# Mutating a nanobody against a Geobacillus aspartate phosphatase

The surface covered by this nanobody consisted of several helices and an adjoining loop on the response regulator aspartate phosphatase from Geobacillus proteiniphilus. It offered aromatic and leucine side chains, bordered by polar and charged groups.

Target: MLDDRRLLGIVEHNLGHLKGMKRQYREAVQHYENSLIYKEDAPLDARLITLLSLVRVHCDAKHYRKASMAVEEGWKQLEQAPNGASEHYEYYLHFSIYRLLLSGEDELLERLLKQEAIPYFQKKKEYDDASLYAEYLADCYMRRRQYKQAAQYYQLSCTLLRTQTGV

Starting nanobody: QVQLQESGGGLVQAGGSLRLSCAASGSISSIFAMGWYRQAPGKEREFVAGISFVGFTSYADSVKGRFTISRDNDTVYLQMNSLKPEDTAVYYCAARLFGSGGGLEDFDYWGQGTQVTVSS

Computed backbone of the complex, before any changes:
């Protein structure tokens, strides 16, 4: 019984990821939501992984209100948990980034990405996240027509993807 | 370089309230988070509360619901309600810079401390 719920939580999460890779966003959202139901008693990190995936797929689907709701849920769970931010610091960073991105706080977002998040994920060798966030920072510079800085961070994003693949 | 100055400590009866303040000066744009630690006689320093530059707050379990951390520009406040004798300690303000390489509570700068005494 308990093992079945845990396995179903993992299966639904992985199906959500697969559907998202195929750009089947409505199905991906449904699978991630099912995963969270099965994970309601799971450890915090297992739930945060799926909440972050839900934020990302809503952003990909351009469902920004629903993305914001998922961000605030992740933020709330971190605030309620004992030692939440210290024990789950990467998720504090993930949800802070999306909160700033979705609220249009580009000045704070630039500072967080450039001075904290990108260096943090590079140091931890989490190059897919570092690459994504370098891309977000470059997008921020594009919105402000700072094309030299945008080009530099798009190049960094590409370099980090090459590092992730080992080539 | 960041300098931190605490104020607002003192003597209060159990059940009472105090508000601590911490003013930061110097390179304040480099501050990612600020927080409060406390140290009772004969005990190790312990985390009390923290607030990040984006407003994320965290609290030790022993103070949740009684203490509230807030920030106004370069000043951080700790509102301490329903005080207990166990809250008696020296309270230290701390600041963490962007890019320090640790987690949220990996603080770089410390204040001198302010005494809080809660009498029965």
């Amino acid at each position: 019984m308990l093992d079945d719920r845990r396995l179903l939580g993992i299966v639904e999460h992985n199906l959500g990821h697969l559907k998202g890779m195929k750009r089947q966003y409505r199905e991906a959202v449904q699978h991630y939501e099912n995963s969270l139901i099965y994970k309601e008693d799971a450890p915090l990190d297992a739930r945060l992984i799926t909440l972050l995936s839900l934020v990302r797929v809503h952003c990909d689907a351009k469902h920004y209100r629903k993305a914001s709701m998922a961000v605030e849920e992740g933020w709330k769970q971190l605030e309620q948990a004992p030692n939440g931010a210290s024990e789950h610091y990467e998720y504090y960073l993930h949800f802070s980034i999306y909160r700033l991105l979705l609220s249009g706080e580009d000045e704070l977002l630039e500072r967080l990405l450039k001075q904290e998040a990108i260096p943090y994920f590079q140091k931890k060798k989490e190059y897919d996240d570092a690459s994504l966030y370098a891309e977000y920072l470059a997008d921020c510079y594009m919105r402000r027509r700072q094309y030299k800085q945008a080009a530099q961070y798009y190049q960094l994003s590409c370099t980090l993807l090459r590092t992730q693949t080992g080539v | 370089q960041v300098q931190l100055q605490e104020s607002g400590g003192g003597l209060v009866q159990a059940g009472g309230s105090l508000r601590l303040s911490c003013a930061a000066s110097g390179s304040i744009s480099s501050i990612f988070a600020m927080g409060w630690y406390r140290q009772a006689p004969g005990k190790e320093r312990e985390f009390v509360a923290g607030i990040s530059f984006v407003g994320f707050t965290s609290y030790a379990d022993s103070v949740k619901g009684r203490f509230t951390i807030s920030r106004d520009n370069d000043t951080v406040y700790l509102q301490m309600n329903s005080l207990k004798p166990e809250d008696t300690a020296v309270y230290y303000c701390a600041a963490r810079l962007f890019g320090s390489g640790g987690g949220l509570e990996d603080f770089d700068y410390w204040g001198q401390g302010t005494q809080v005494t809660v009498s029965s």

All structures and binding effects were computed, with nothing measured experimentally. Numbering is sequential along each chain, without an antibody scheme. Mutations always belong to the binder, and each mutant was built on the best design so far, called the reference.

## F32I, V54I, G101A and E105D

The binder bearing these mutations was predicted to engage the target far less tightly than the starting design. F32 in CDR1 had rested against target Y89, Y92 and E116, and V54 in CDR2 against target W75 and L100. The mutant could not be placed reliably, so the cause stayed unclear.

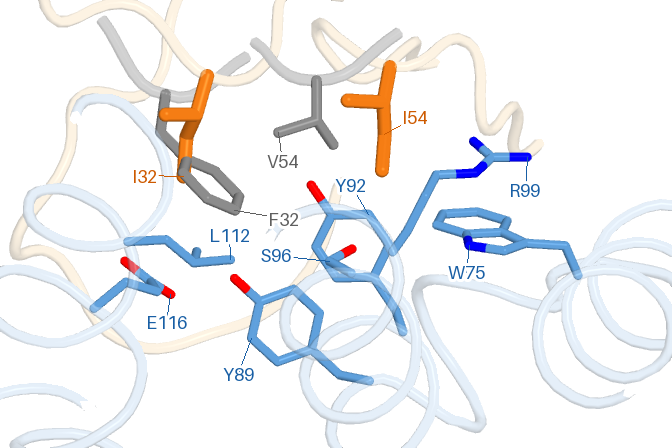
V54I and F32I near target W75, Y89 and Y92, with old side chains gray, new ones orange and target residues blue. In every panel, a dashed line is a polar contact in that particular model; a bond that most other predictions lack is treated as absent in the text.

## S52N, R96Y and G99Y

This variant was expected to bind far less avidly than the reference. In CDR3, R96 had formed a salt bridge with target E116, while the G99 backbone hydrogen-bonded to target Q115 and E116. No trustworthy complex emerged, but losing the charge and the flexible glycine plausibly hurt.

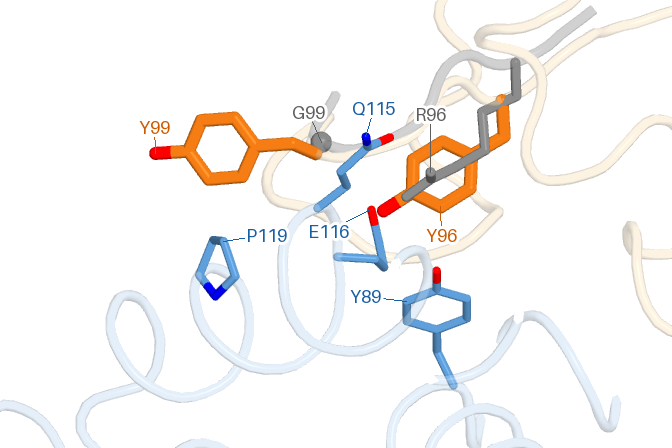
G99Y and R96Y beside target Y89, Q115 and E116.

## L97F, F98Y and G102F

Compared with the reference, these CDR3 mutations produced looser modelled binding. Y98 kept the contacts with target R111 and Q115, F97 made no stable contact, and F102 reached target Y120 and K123. Binder L104 lost target Y89, which may have outweighed that gain.

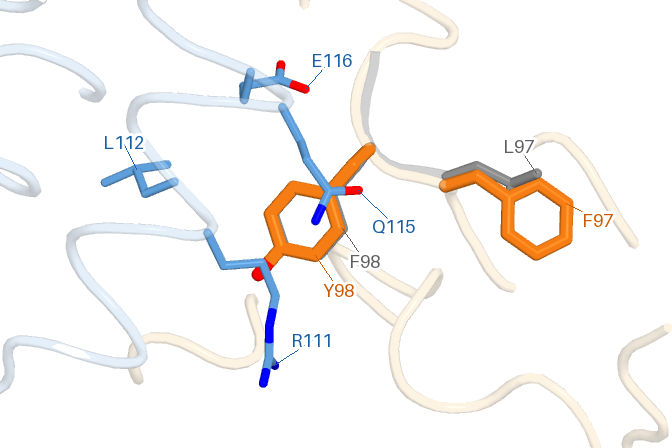
F98Y and L97F with target R111, L112 and Q115.

## F32Y, F56S and L104I

Against the reference, the prediction was weaker binding. F56 in CDR2 had spanned target W75, L78, E79, A85 and Y92, of which serine kept only W75 and Y92. New hydrogen bonds, including one from Y32 to target Y89, apparently did not compensate for the missing ring.

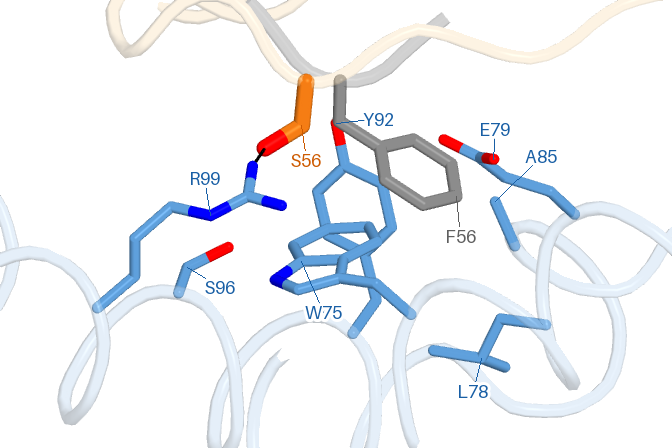
F56S among target W75, L78, E79, A85 and Y92.

## F32R, F56G and G101P

With these mutations, the binder was computed to hold the target far less tightly than the reference did. Its placement was uncertain. Possible causes included putting a charge where F32 had met the target tyrosines, removing the F56 side chain, and stiffening CDR3.

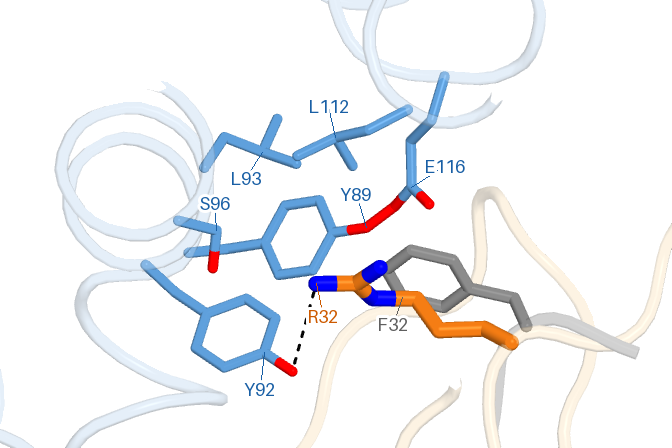
F32R near target Y89, Y92 and L112.

## G102Y, L104F and E105R

This mutant was predicted to bind more avidly and became the reference. F104 lay against target Y89 and Y92, where leucine had met A85 and Y89. E105 had only grazed target S86, whereas R105 leaned on it and hydrogen-bonded to the target N83 backbone. Binder framework residues D61 and K64 also gained bonds to that loop, while Y102 had no stable contact. A better grip on the loop seemed a reasonable explanation, although no mutation was isolated.

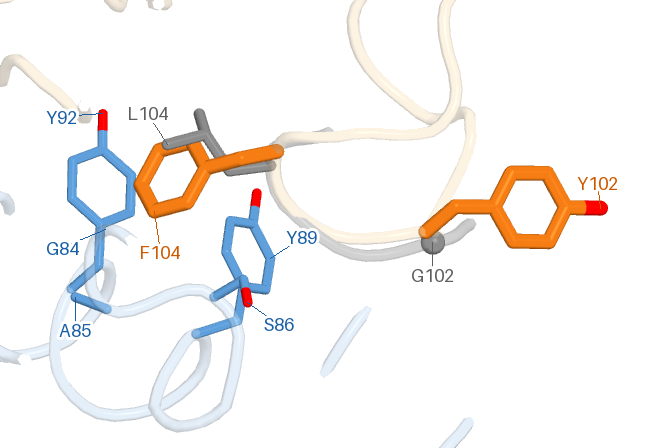
L104F and G102Y with target A85, S86, Y89 and Y92.

## S52N and F98L

These mutations gave looser predicted binding than the new reference. N52 kept the hydrogen bond to target Y92 and added one to target S96, and L98 added target L112. Neighbouring contacts shifted both ways, with F56 losing target L78, so the contacts gave no clear explanation.

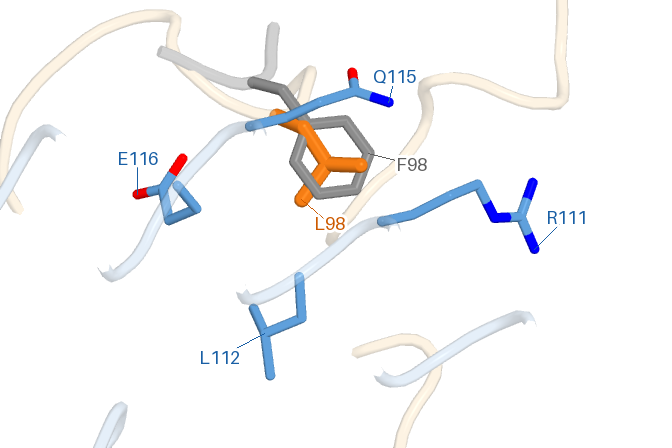
F98L beside target R111, L112 and Q115.

## S52G and G55D

Versus the reference, this CDR2 pair came out weaker in the model. Glycine gave up the serine's hydrogen bond to target Y92, and D55 found no lasting partner. The binder F53 backbone bonded to that tyrosine instead, seemingly an incomplete substitute.

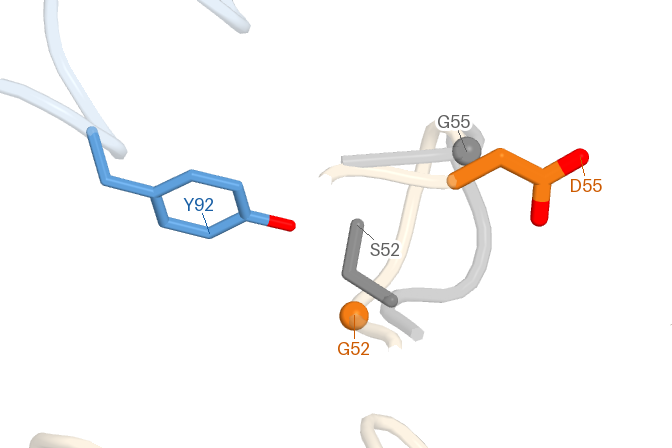
S52G and G55D with target Y92.

## F104P and R105D

The binder carrying this pair was predicted to engage far less tightly than the reference. Proline lost the packing against target Y89 and Y92, and aspartate lost target N83 and S86. The recently gained bonds from binder D61 and K64 vanished too, suggesting that CDR3 and the framework held the target loop together.

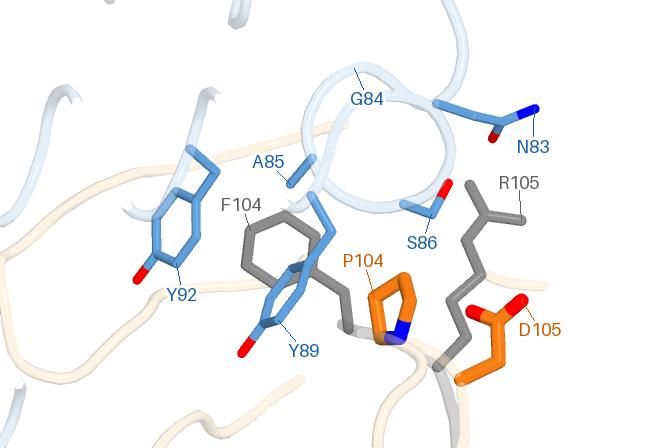
F104P and R105D near target N83, S86, Y89 and Y92.

## S52K, G101L and R105K

This variant was expected to bind much less avidly than the reference. K52 touched target Y92 without hydrogen-bonding to it, and binder V54 and F104 both lost that ring. K105 kept the positive charge but not the loop contacts, hinting that arginine's branched hydrogen-bonding group mattered.

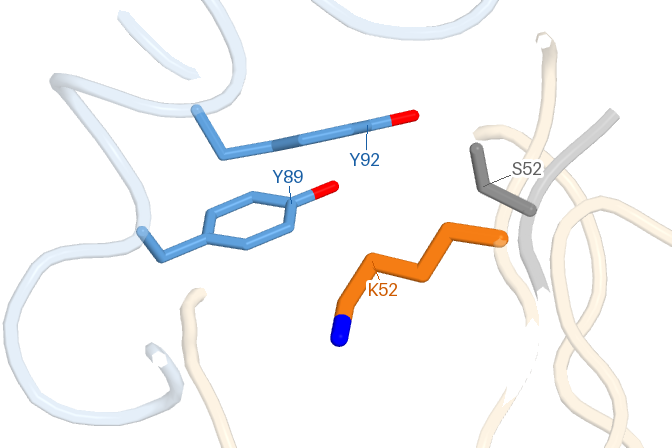
S52K beside target Y89 and Y92.

## F98L, G103F and R105W

Relative to the reference, these mutations produced far looser computed binding. L98 retained target R111 and Q115, and F103 reached target S86. However, W105 made no stable contact, and binder D61 and K64 lost their bonds to target N83 and A81, again pointing to the loop.

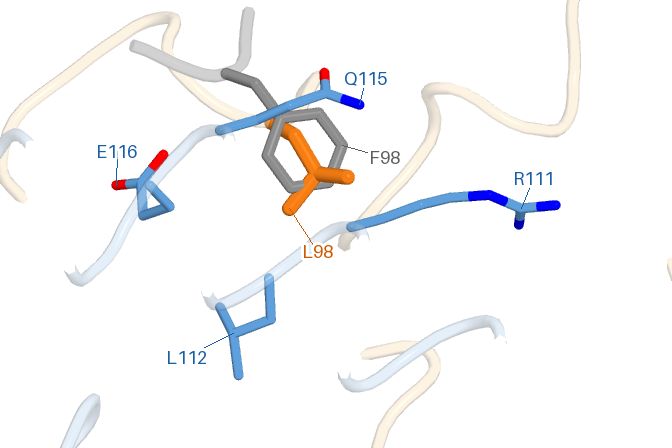
F98L with target R111, Q115 and E116.

## S30D, S52D, V54I and T57K

Against the reference, the prediction was stronger binding, and all four mutations were carried forward. The larger I54 kept target W75 and L100 and traded Y92 for S96 and L108, perhaps filling this largely hydrophobic patch better. D52 preserved the hydrogen bond to target Y92, while D30 and K57 only brushed target R111 and E79, respectively. Their individual contributions could not be separated.

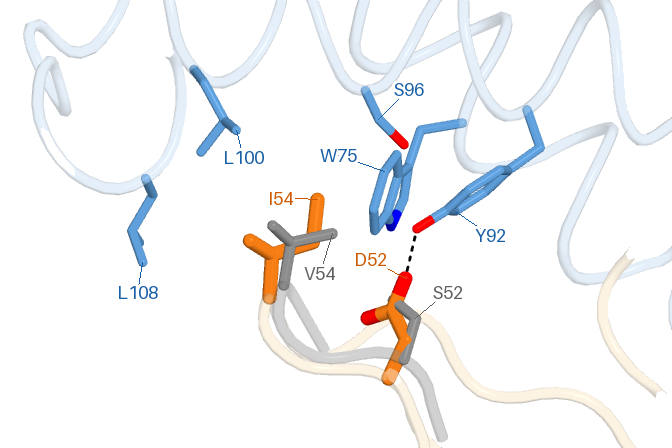
V54I and S52D among target W75, Y92, L100 and L108.

## F53R and F104L

The binder bearing these mutations was modelled to engage more tightly and became the reference. R53 kept target L108 but lost L112 and sat near the like-charged target R111. L104 still covered target A85, Y89 and Y92. The benefit may have been indirect, since binder F32 and I54 picked up target L112, and F98 gained target L108.

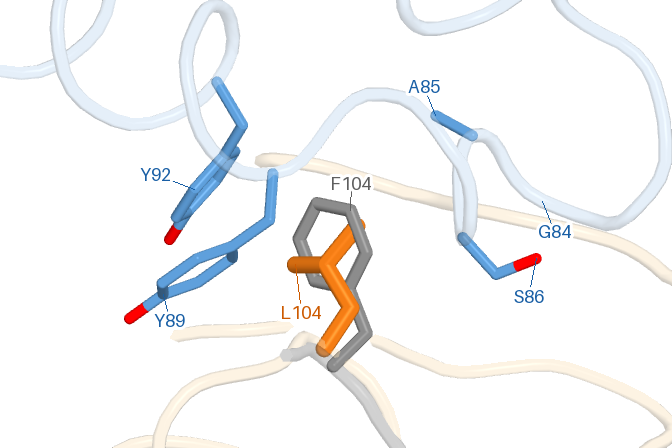
F104L with target A85, Y89 and Y92.

## F56L and G103S

This variant was predicted to bind less avidly than the reference. L56 no longer reached target L78 or A85, and binder S58 and Y59 lost target G84. S103 only skimmed the surface, so the smaller side chain at 56 seemed the likelier cause.

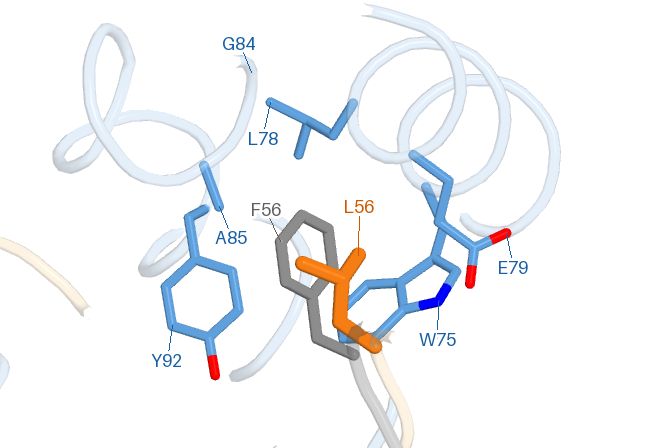
F56L near target W75, L78, A85 and Y92.

## Y59M and L97W

These mutations produced roughly equivalent computed binding, and the reference was kept. Position 59 bonded to target G84 through its backbone, which methionine could do equally well, and position 97 hardly touched target E116 with either side chain.

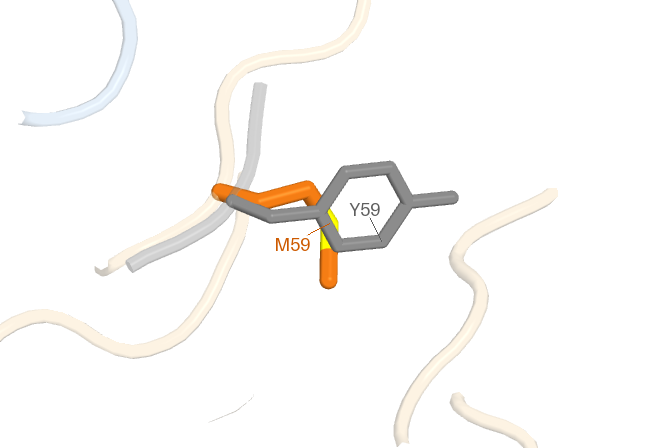
Y59M, with no target residue close enough to draw.

## What the predictions favored

The best design, predicted to bind far better than the start, came from the F53R and F104L step. It carried S30D, S52D, F53R, V54I, T57K, G102Y and E105R, with position 104 back at leucine.

Final nanobody: QVQLQESGGGLVQAGGSLRLSCAASGSISDIFAMGWYRQAPGKEREFVAGIDRIGFKSYADSVKGRFTISRDNDTVYLQMNSLKPEDTAVYYCAARLFGSGYGLRDFDYWGQGTQVTVSS

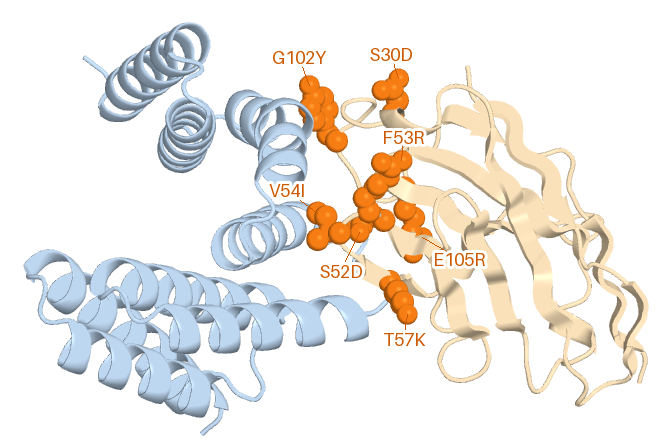
The final complex, with the target pale blue, the binder pale orange and side chains that differ from the start as orange spheres.

The predictions favored a hydrophobic centre, with binder F32, I54, F56 and leucine or phenylalanine at 104 covering target W75, Y89, Y92 and nearby leucines. Serine or aspartate at binder position 52 supplied a hydrogen bond to target Y92. Asparagine could too, but appeared only in mutants predicted to be weaker.

At the edges, they favored binder R105 and the framework on the target loop around N83, binder R96 and G99 on target E116, and binder F98 against target R111 and Q115. In the final model, D30 also formed a salt bridge with target R111, and Y102 lay against target P119, Y120 and K123.

The changes to avoid were shrinking binder F56 and replacing binder F32, F98 or R105. Each repeatedly accompanied weaker predicted binding, though always alongside other mutations.